# Tuning a minibinder against a Pseudomonas lyase

Our target is a lactoylglutathione lyase-like lyase from Pseudomonas.

Target sequence: MIGYVMIGSNDIKKSRRFYDPLMKFLGAAPKATASDERVAYVPAGGSPVLALTRPYNGEPASAGNGTMIALPVASRSLVEEAYALVLSLGAVDDGAPGVRSDGVNSFYSCYFRDTVGNKLCICHFG

Starting minibinder: GGGGSEEEDEELLEEIEKLRKLIVKLFKKRFAAAKSEKQKQNFYKRFLRRAKKYQKLVKDPDASLKDKIKELKKIVKFIKKAIKKAQ

Backbone model:
């Protein structure tokens, strides 16, 4: 299992304008360091699930080609709501909500890129 | 006269947040009114066309907060009209 995912950011304040509303919708609140160089999103009573950081090596952050972060939700309706939310935050569409299948399992999902090119998915199994 | 104030920018950012929340609420209402998957997919195509215009403004360093608000208001108007037609 995955503890949490770290996303590099060149401008934490700007990245928070995208991720704070999205992560709040998903049930996680931001917890920033005093320097504002890192933010973690933490569900109530839980551990961090996603975090933003300036890269430790001081080089510019970039999206990783071939990487995607899937964030689960409890219903198909929540996939649709998340899609509207992220597009209203300036996300780039990469697949409207719809059914996908691997022949065994059914997925209801949408795909998008954040404002700096990281690929994400909001998904529901069922 | 002197550049835009920090208080004006905060007011405009608050309006953007309000419009964003409204868009999500209206999108949810539109889906509750949808009678078929085809209606949902047709709505997605039209919504996406407008969302792409907004996305360009978000990426444009010369776009003002007022430009962004104007485009979000167009998206609100579009969804409200779509809800009326679906009722």
């Amino acid at each position: 299992m995955i503890g949490y995912v770290m996303i590099g950011s060149n401008d934490i304040k700007k990245s928070r304008r995208f991720y704070d509303p999205l992560m709040k919708f998903l049930g996680a609140a931001p917890k920033a360091t005093a320097s504002d160089e890192r933010v973690a999103y933490v569900p109530a009573g839980g551990s961090p699930v996603l975090a933003l950081t300036r890269p430790y090596n001081g080089e510019p952050a970039s999206a990783g080609n071939g990487t995607m972060i899937a964030l689960p939700v409890a219903s198909r309706s929540l996939v649709e709501e998340a899609y509207a939310l992220v597009l209203s935050l300036g996300a780039v569409d990469d697949g409207a909500p719809g059914v996908r299948s691997d022949g065994v399992n059914s997925f209801y999902s949408c795909y998008f890129r954040d404002t700096v090119g990281n690929k994400l998915c909001i998904c529901h199994f069922g | 006269g002197g550049g835009g104030s920090e208080e004006e920018d905060e007011e405009l950012l608050e309006e953007i947040e309000k419009l964003r929340k409204l868009i999500v609420k209206l999108f949810k209402k539109r889906f509750a009114a949808a009678k078929s998957e085809k209606q949902k997919q047709n709505f997605y195509k039209r919504f996406l066309r407008r969302a792409k215009k907004y996305q360009k403004l978000v990426k444009d360093p010369d776009a003002s907060l007022k430009d962004k608000i104007k485009e979000l208001k167009k998206i609100v108007k579009f969804i409200k009209k779509a809800i009326k037609k679906a009722q």

Every structure and binding effect we discuss is a computer prediction, and none has been measured.

## 1. L48F

We begin on the binder's second helix with L48F, where the leucine rests against the target's D93. This mutation is predicted to be harmful, so we keep the starting design as the current lead. The mutant has no reliable placement on the target. Perhaps a rigid ring is too bulky for the space leucine fills.

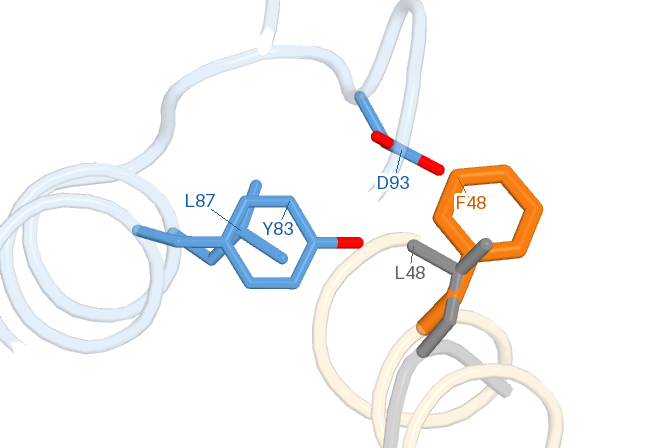
L48F near target Y83, L87 and D93, with the old side chain gray, the new one orange and target residues blue, as in all the close-ups. Dashes in these pictures mark polar contacts in a single prediction; only those that persist from model to model count as bonds in the text.

## 2. Y44M

One turn back along that helix, Y44M replaces a tyrosine lying against the target's Y83, A96 and P97. The change is predicted to be harmless, but with no gain we leave it behind. Methionine still reaches Y83 and A96, though not P97, so a long nonpolar chain can apparently do much of the ring's job.

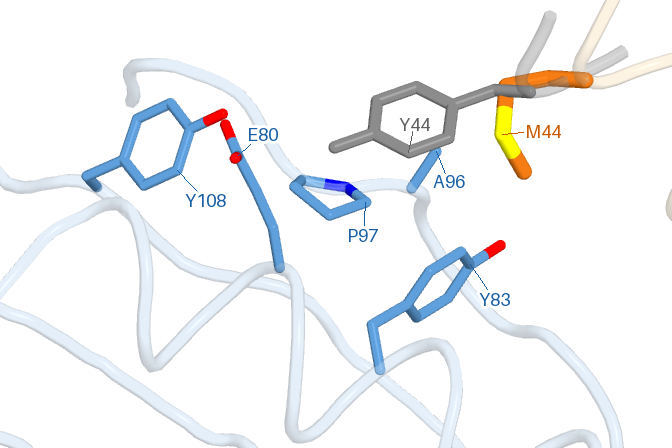
Y44M with target E80, Y83, A96, P97 and Y108.

## 3. Y44A

Now take the same tyrosine, with the same partners, and make Y44A. Predicted affinity falls sharply, and no trustworthy complex emerges. Set this beside methionine: the likely lesson is that this patch needs covering, and a methyl group cannot reach across it.

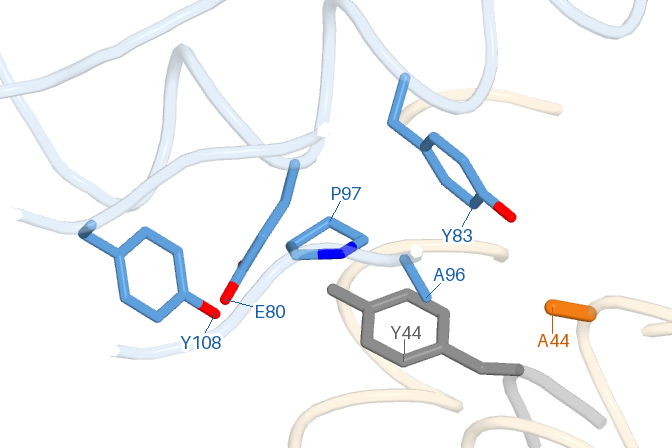
Y44A beside target Y83, A96 and P97.

## 4. Y54M

Farther along the second helix, Y54M changes a tyrosine that touches the target's S88, L89 and G90. This is expected to enhance affinity, and the mutant becomes the current lead. Methionine retains only S88, but next door the binder's Q55 gains hydrogen bonds to the target backbone at L87 and A91. A slimmer, flexible side chain may let the helix settle differently against this loop.

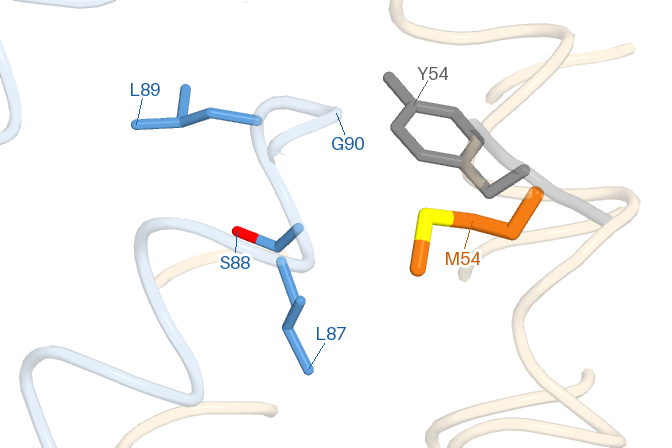
Y54M alongside target L87 through G90.

## 5. V24D

Let's cross to the first helix for V24D. In the current lead, this valine nestles among the target's E81, A84 and L85. The mutation is predicted to be very harmful, leaving no credible bound arrangement. Aspartate would put a charge against nonpolar side chains and beside the like-charged E81, which probably explains the cost.

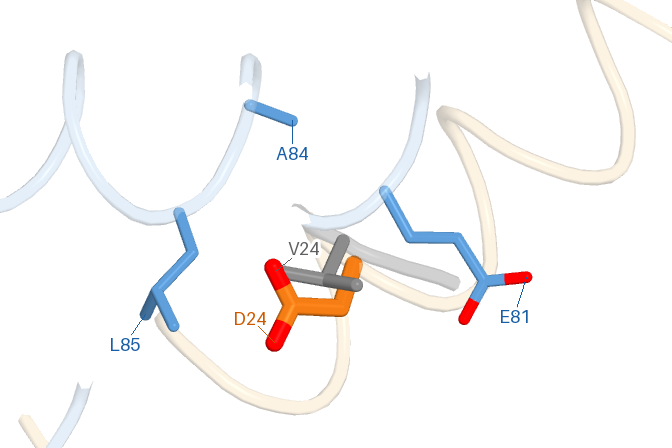
V24D laid onto the earlier design's pose, with target E81, A84 and L85.

## 6. Y44E+Q55D

Here we have Y44E+Q55D. The tyrosine covers the target's Y83, A96 and P97, while the glutamine bonds to the target backbone at L87 and A91. Predicted affinity drops steeply, and the binding mode becomes uncertain. Glutamate seems ill suited to a nonpolar patch, and aspartate lacks glutamine's hydrogen bond donor, but we cannot divide the blame.

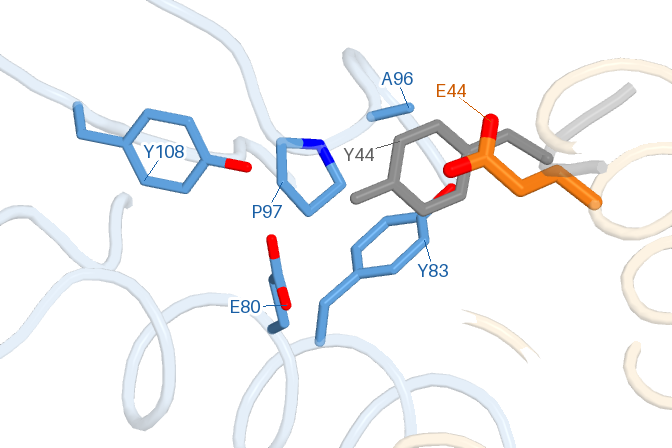
Y44E with target Y83, A96 and P97.

## 7. E37D

E37D shortens a glutamate on the second helix that only grazes the target's P97 and G98. We expect essentially no change in affinity, and the current lead stands. Aspartate has no lasting contact with the target, suggesting that this fringe position contributes little.

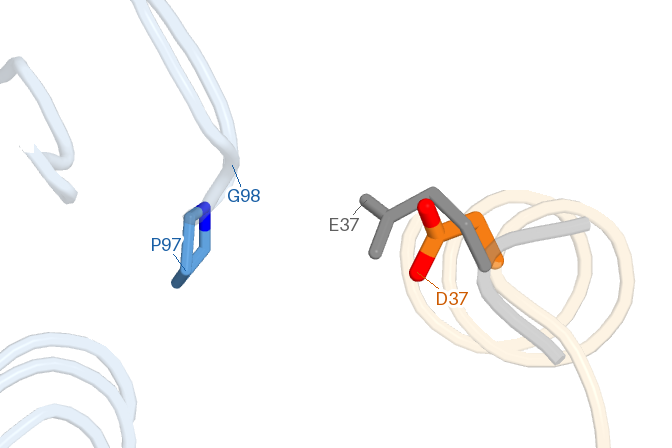
E37D near target P97 and G98.

## 8. F31L

Back on the first helix, F31L replaces a phenylalanine leaning on the target's E80. Predicted affinity rises substantially, and we carry this mutant forward as the current lead. Leucine keeps the E80 contact, and the binder's Q55 now touches the target's G90. Leucine may simply fit better, though such modest contact changes don't explain so large a gain.

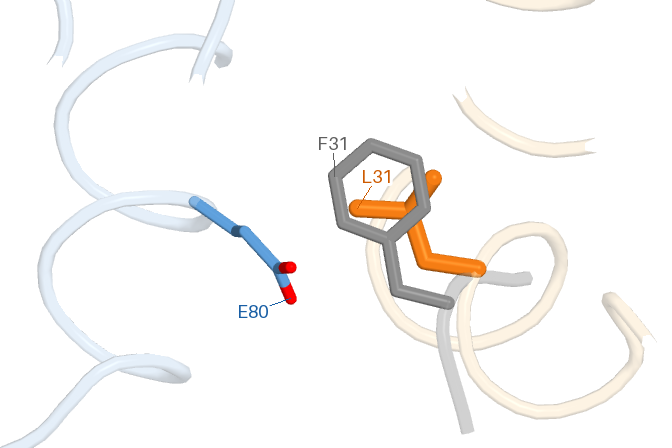
F31L next to target E80.

## 9. L31R+Y44K

L31R+Y44K puts positive charges in place of the leucine at the target's E80 and the tyrosine over its Y83, A96 and P97. Together they are expected to reduce affinity greatly. Arginine does form a salt bridge with E80, but the binder's K40 loses its own bridge to that residue, and lysine at 44 touches only A96. The new bridge may merely replace an old one while the nonpolar patch loses cover; neither mutation is tested alone.

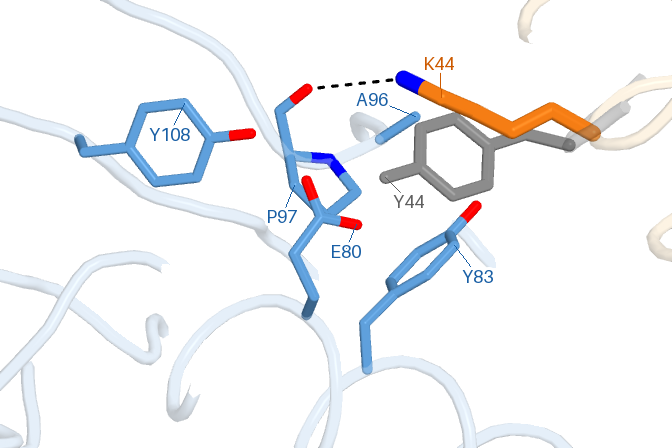
The Y44K site, with target E80, Y83, A96 and P97.

## 10. F47N

Consider F47N, on the second helix, where the ring sits against the target's L87. This one is predicted to be harmful. Asparagine hardly reaches L87, and the binder's L48 and Q55 lose their contacts with it too, although the binder's A51 gains one. A small polar group is probably a poor partner for that leucine.

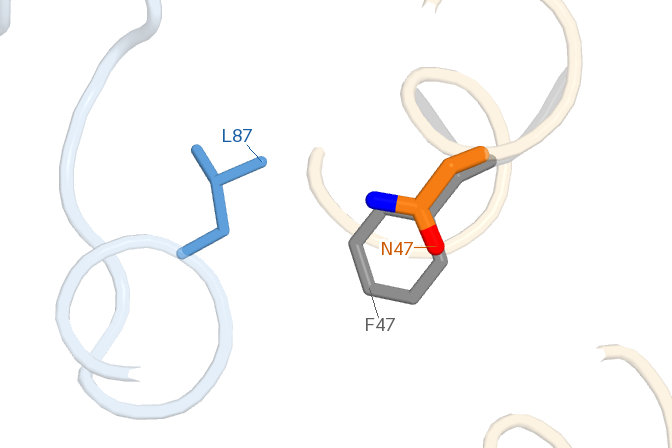
F47N and target L87.

## 11. F27G+Y44M

F27G+Y44M alters both helices, where F27 meets the target's Y83 and A84 and Y44 covers its Y83, A96 and P97. Predicted affinity plunges, with no dependable docking. Because Y44M alone is tolerated in the starting design, suspicion falls on glycine, which removes the ring and tends to destabilize helices. The background has changed, however, so that remains an inference.

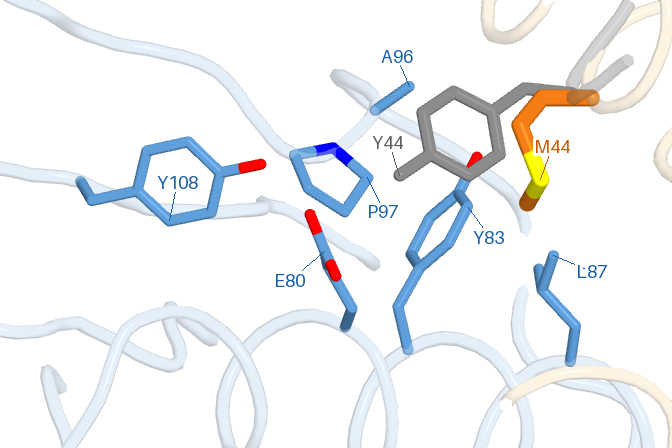
Y44M laid onto the earlier design's pose, with target Y83, L87, A96 and P97.

## 12. V24L

We return to the binder's V24, now touching the target's A84 and L85, with V24L. The mutation is expected to reduce affinity. Leucine keeps those partners and adds the target's F25, but the binder's R20 loses target L85 and its F27 loses target Y83. Taken with aspartate, this suggests a site that prefers something both nonpolar and compact.

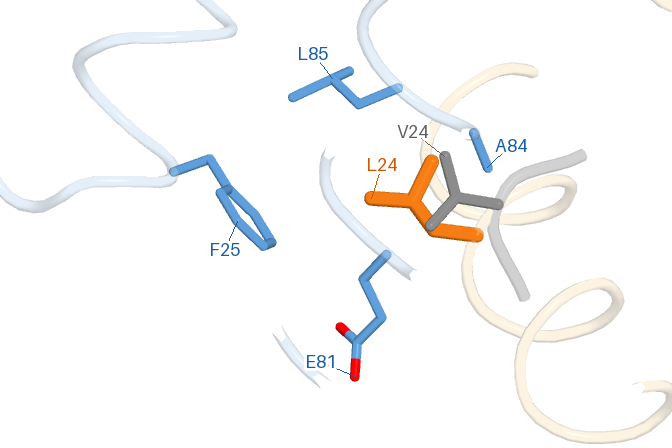
V24L among target F25, E81, A84 and L85.

## 13. K40Q

K40Q removes the charge from a second-helix lysine that forms a salt bridge with the target's E80. Predicted affinity falls. Glutamine only brushes the target's E80 and Y108, and the binder's neighboring Q41 loses its hydrogen bond to the backbone of target P97. The charge pair probably helps anchor this end of the helix.

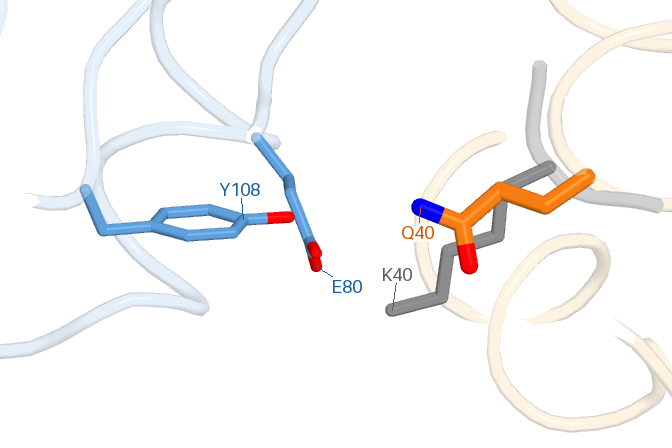
K40Q with target E80 and Y108.

## 14. I23V+M54L

In I23V+M54L, both binder positions face the target's S88, isoleucine from the margin and methionine in direct contact. The pair is predicted to be harmless, without displacing the current lead. Valine stays marginal and leucine keeps the contact, so these nonpolar side chains seem roughly interchangeable, at least when swapped together.

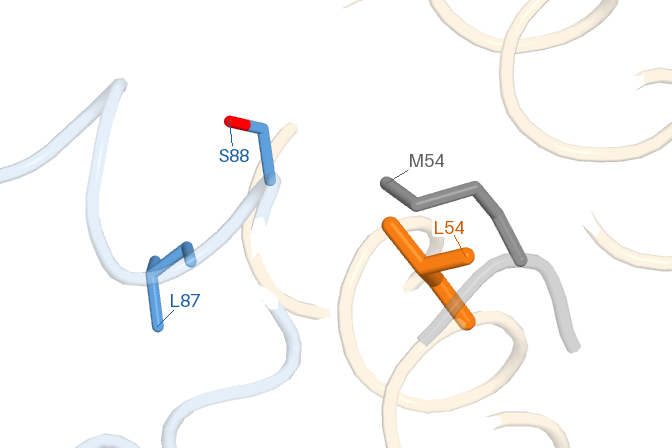
M54L beside target L87 and S88.

## 15. K59Q

Toward the end of the second helix, K59Q changes a lysine resting on the target's T115. Predicted affinity holds level, and we keep lysine. Glutamine retains T115 and adds the target's G90, while its backbone bonds to target K14. The binder's R20 and M54 each lose a partner, which may offset those additions.

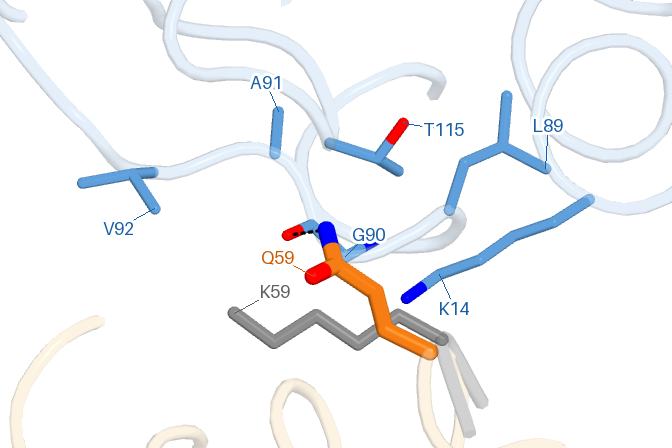
K59Q with target K14, G90 and T115.

## 16. V58T

Next door, V58T introduces a hydroxyl where the binder's valine touches the target's L89. The expected effect on affinity is negligible, so valine stays. Threonine gives up L89, and its backbone forms a hydrogen bond to the target's K14. The similar shapes of these side chains may explain the tolerance.

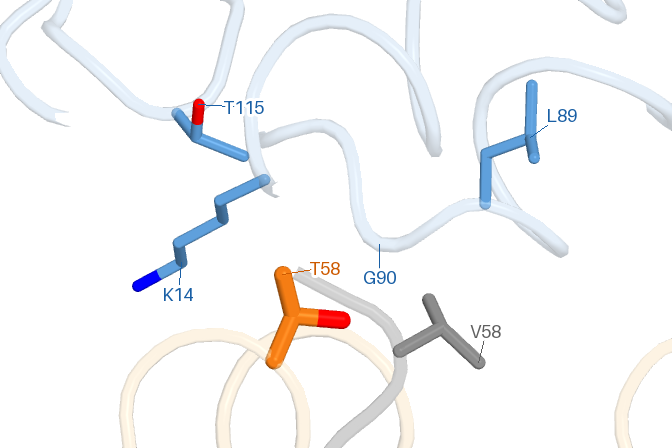
V58T with the old binder laid onto the new pose, showing target K14, L89, G90 and T115.

## 17. F27R

F27R replaces the first-helix ring that lies against the target's Y83 and A84. It is predicted to be severely harmful, and the mutant finds no convincing position on the target. You might expect the target's E80 and E81 to welcome arginine, but the spot itself seems to need a nonpolar surface. That also fits the mutant carrying F27G.

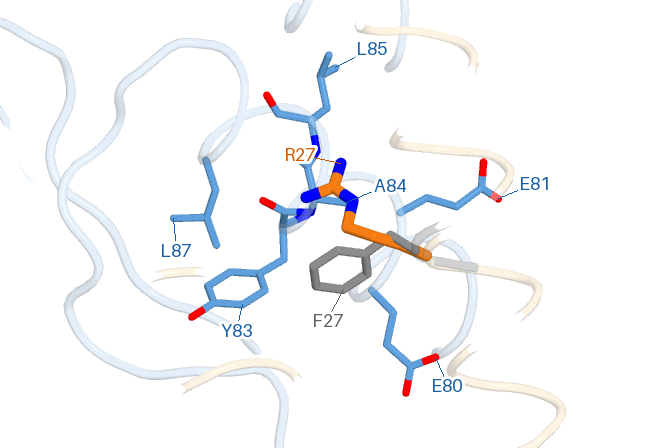
F27R laid onto the earlier design's pose, with target E80, E81, Y83 and A84.

## 18. R20Q+K68E

With R20Q+K68E, we change a first-helix arginine lying along the target's L85, S88 and L89, and a third-helix lysine with no stable target contact. The combination is predicted to be helpful and becomes the current lead. Glutamine touches L89 and bonds to the backbone of S88, while glutamate forms a salt bridge with the target's R17. The binder's L13 also meets R17. Either mutation could contribute, and we cannot separate them.

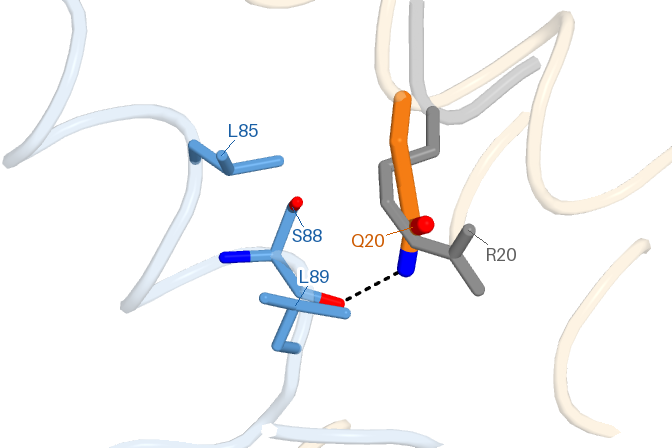
R20Q against target L85, S88 and L89.

## 19. F47Y+K59F

F47Y+K59F changes the binder's phenylalanine at target A84 and L87, and its lysine at target T115. Predicted affinity is about the same, so we adopt neither. Tyrosine keeps both partners and adds a hydrogen bond to the A84 backbone, while phenylalanine at 59 retains T115. Losses elsewhere, including binder L48 against target L87, may cancel any benefit.

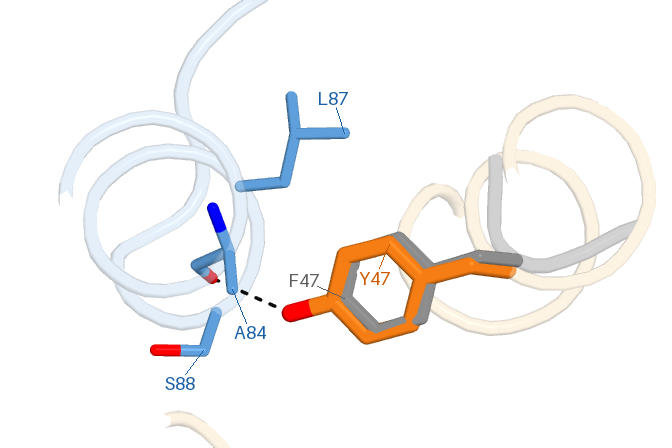
F47Y with target A84, L87 and S88.

## What this target wants

Our best design carries R20Q+F31L+Y54M+K68E. It is predicted to bind far better than the start, with a confidently modelled interface.

Final sequence: GGGGSEEEDEELLEEIEKLQKLIVKLFKKRLAAAKSEKQKQNFYKRFLRRAKKMQKLVKDPDASLKDEIKELKKIVKFIKKAIKKAQ

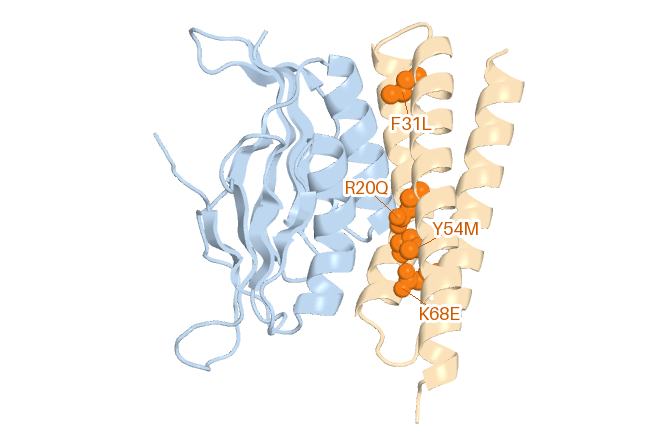
The whole final complex, with the target pale blue, the binder pale orange and side chains that differ from the start as orange spheres.

So what do the predictions favor? At the center, they favor nonpolar side chains over the target helix that runs from E80 to L89 and the nearby A96 and P97. On the binder, that means a compact valine at 24, rings at 27 and 47, tyrosine or methionine at 44, and leucine at 48. Bigger is not always better, since leucine is preferred to phenylalanine at 31 and methionine to tyrosine at 54.

Around that center, they favor matched polar partners: binder K40 with target E80, and, as a pair, binder Q20 with the backbone of target S88 and binder E68 with target R17. Binder K28 also bridges to target E81, and Q55 bonds to the backbone of target A91, though neither is tested alone. Binder positions 37, 58 and 59 tolerate the changes tried.

The predictions warn against charge at binder positions 24 and 27, and probably 44, against small side chains at 44 and 47, against extra bulk at 24 and 48, and against neutralizing K40. A new hydrogen bond or salt bridge does not by itself raise predicted affinity, so always ask what the rest of the interface gives up.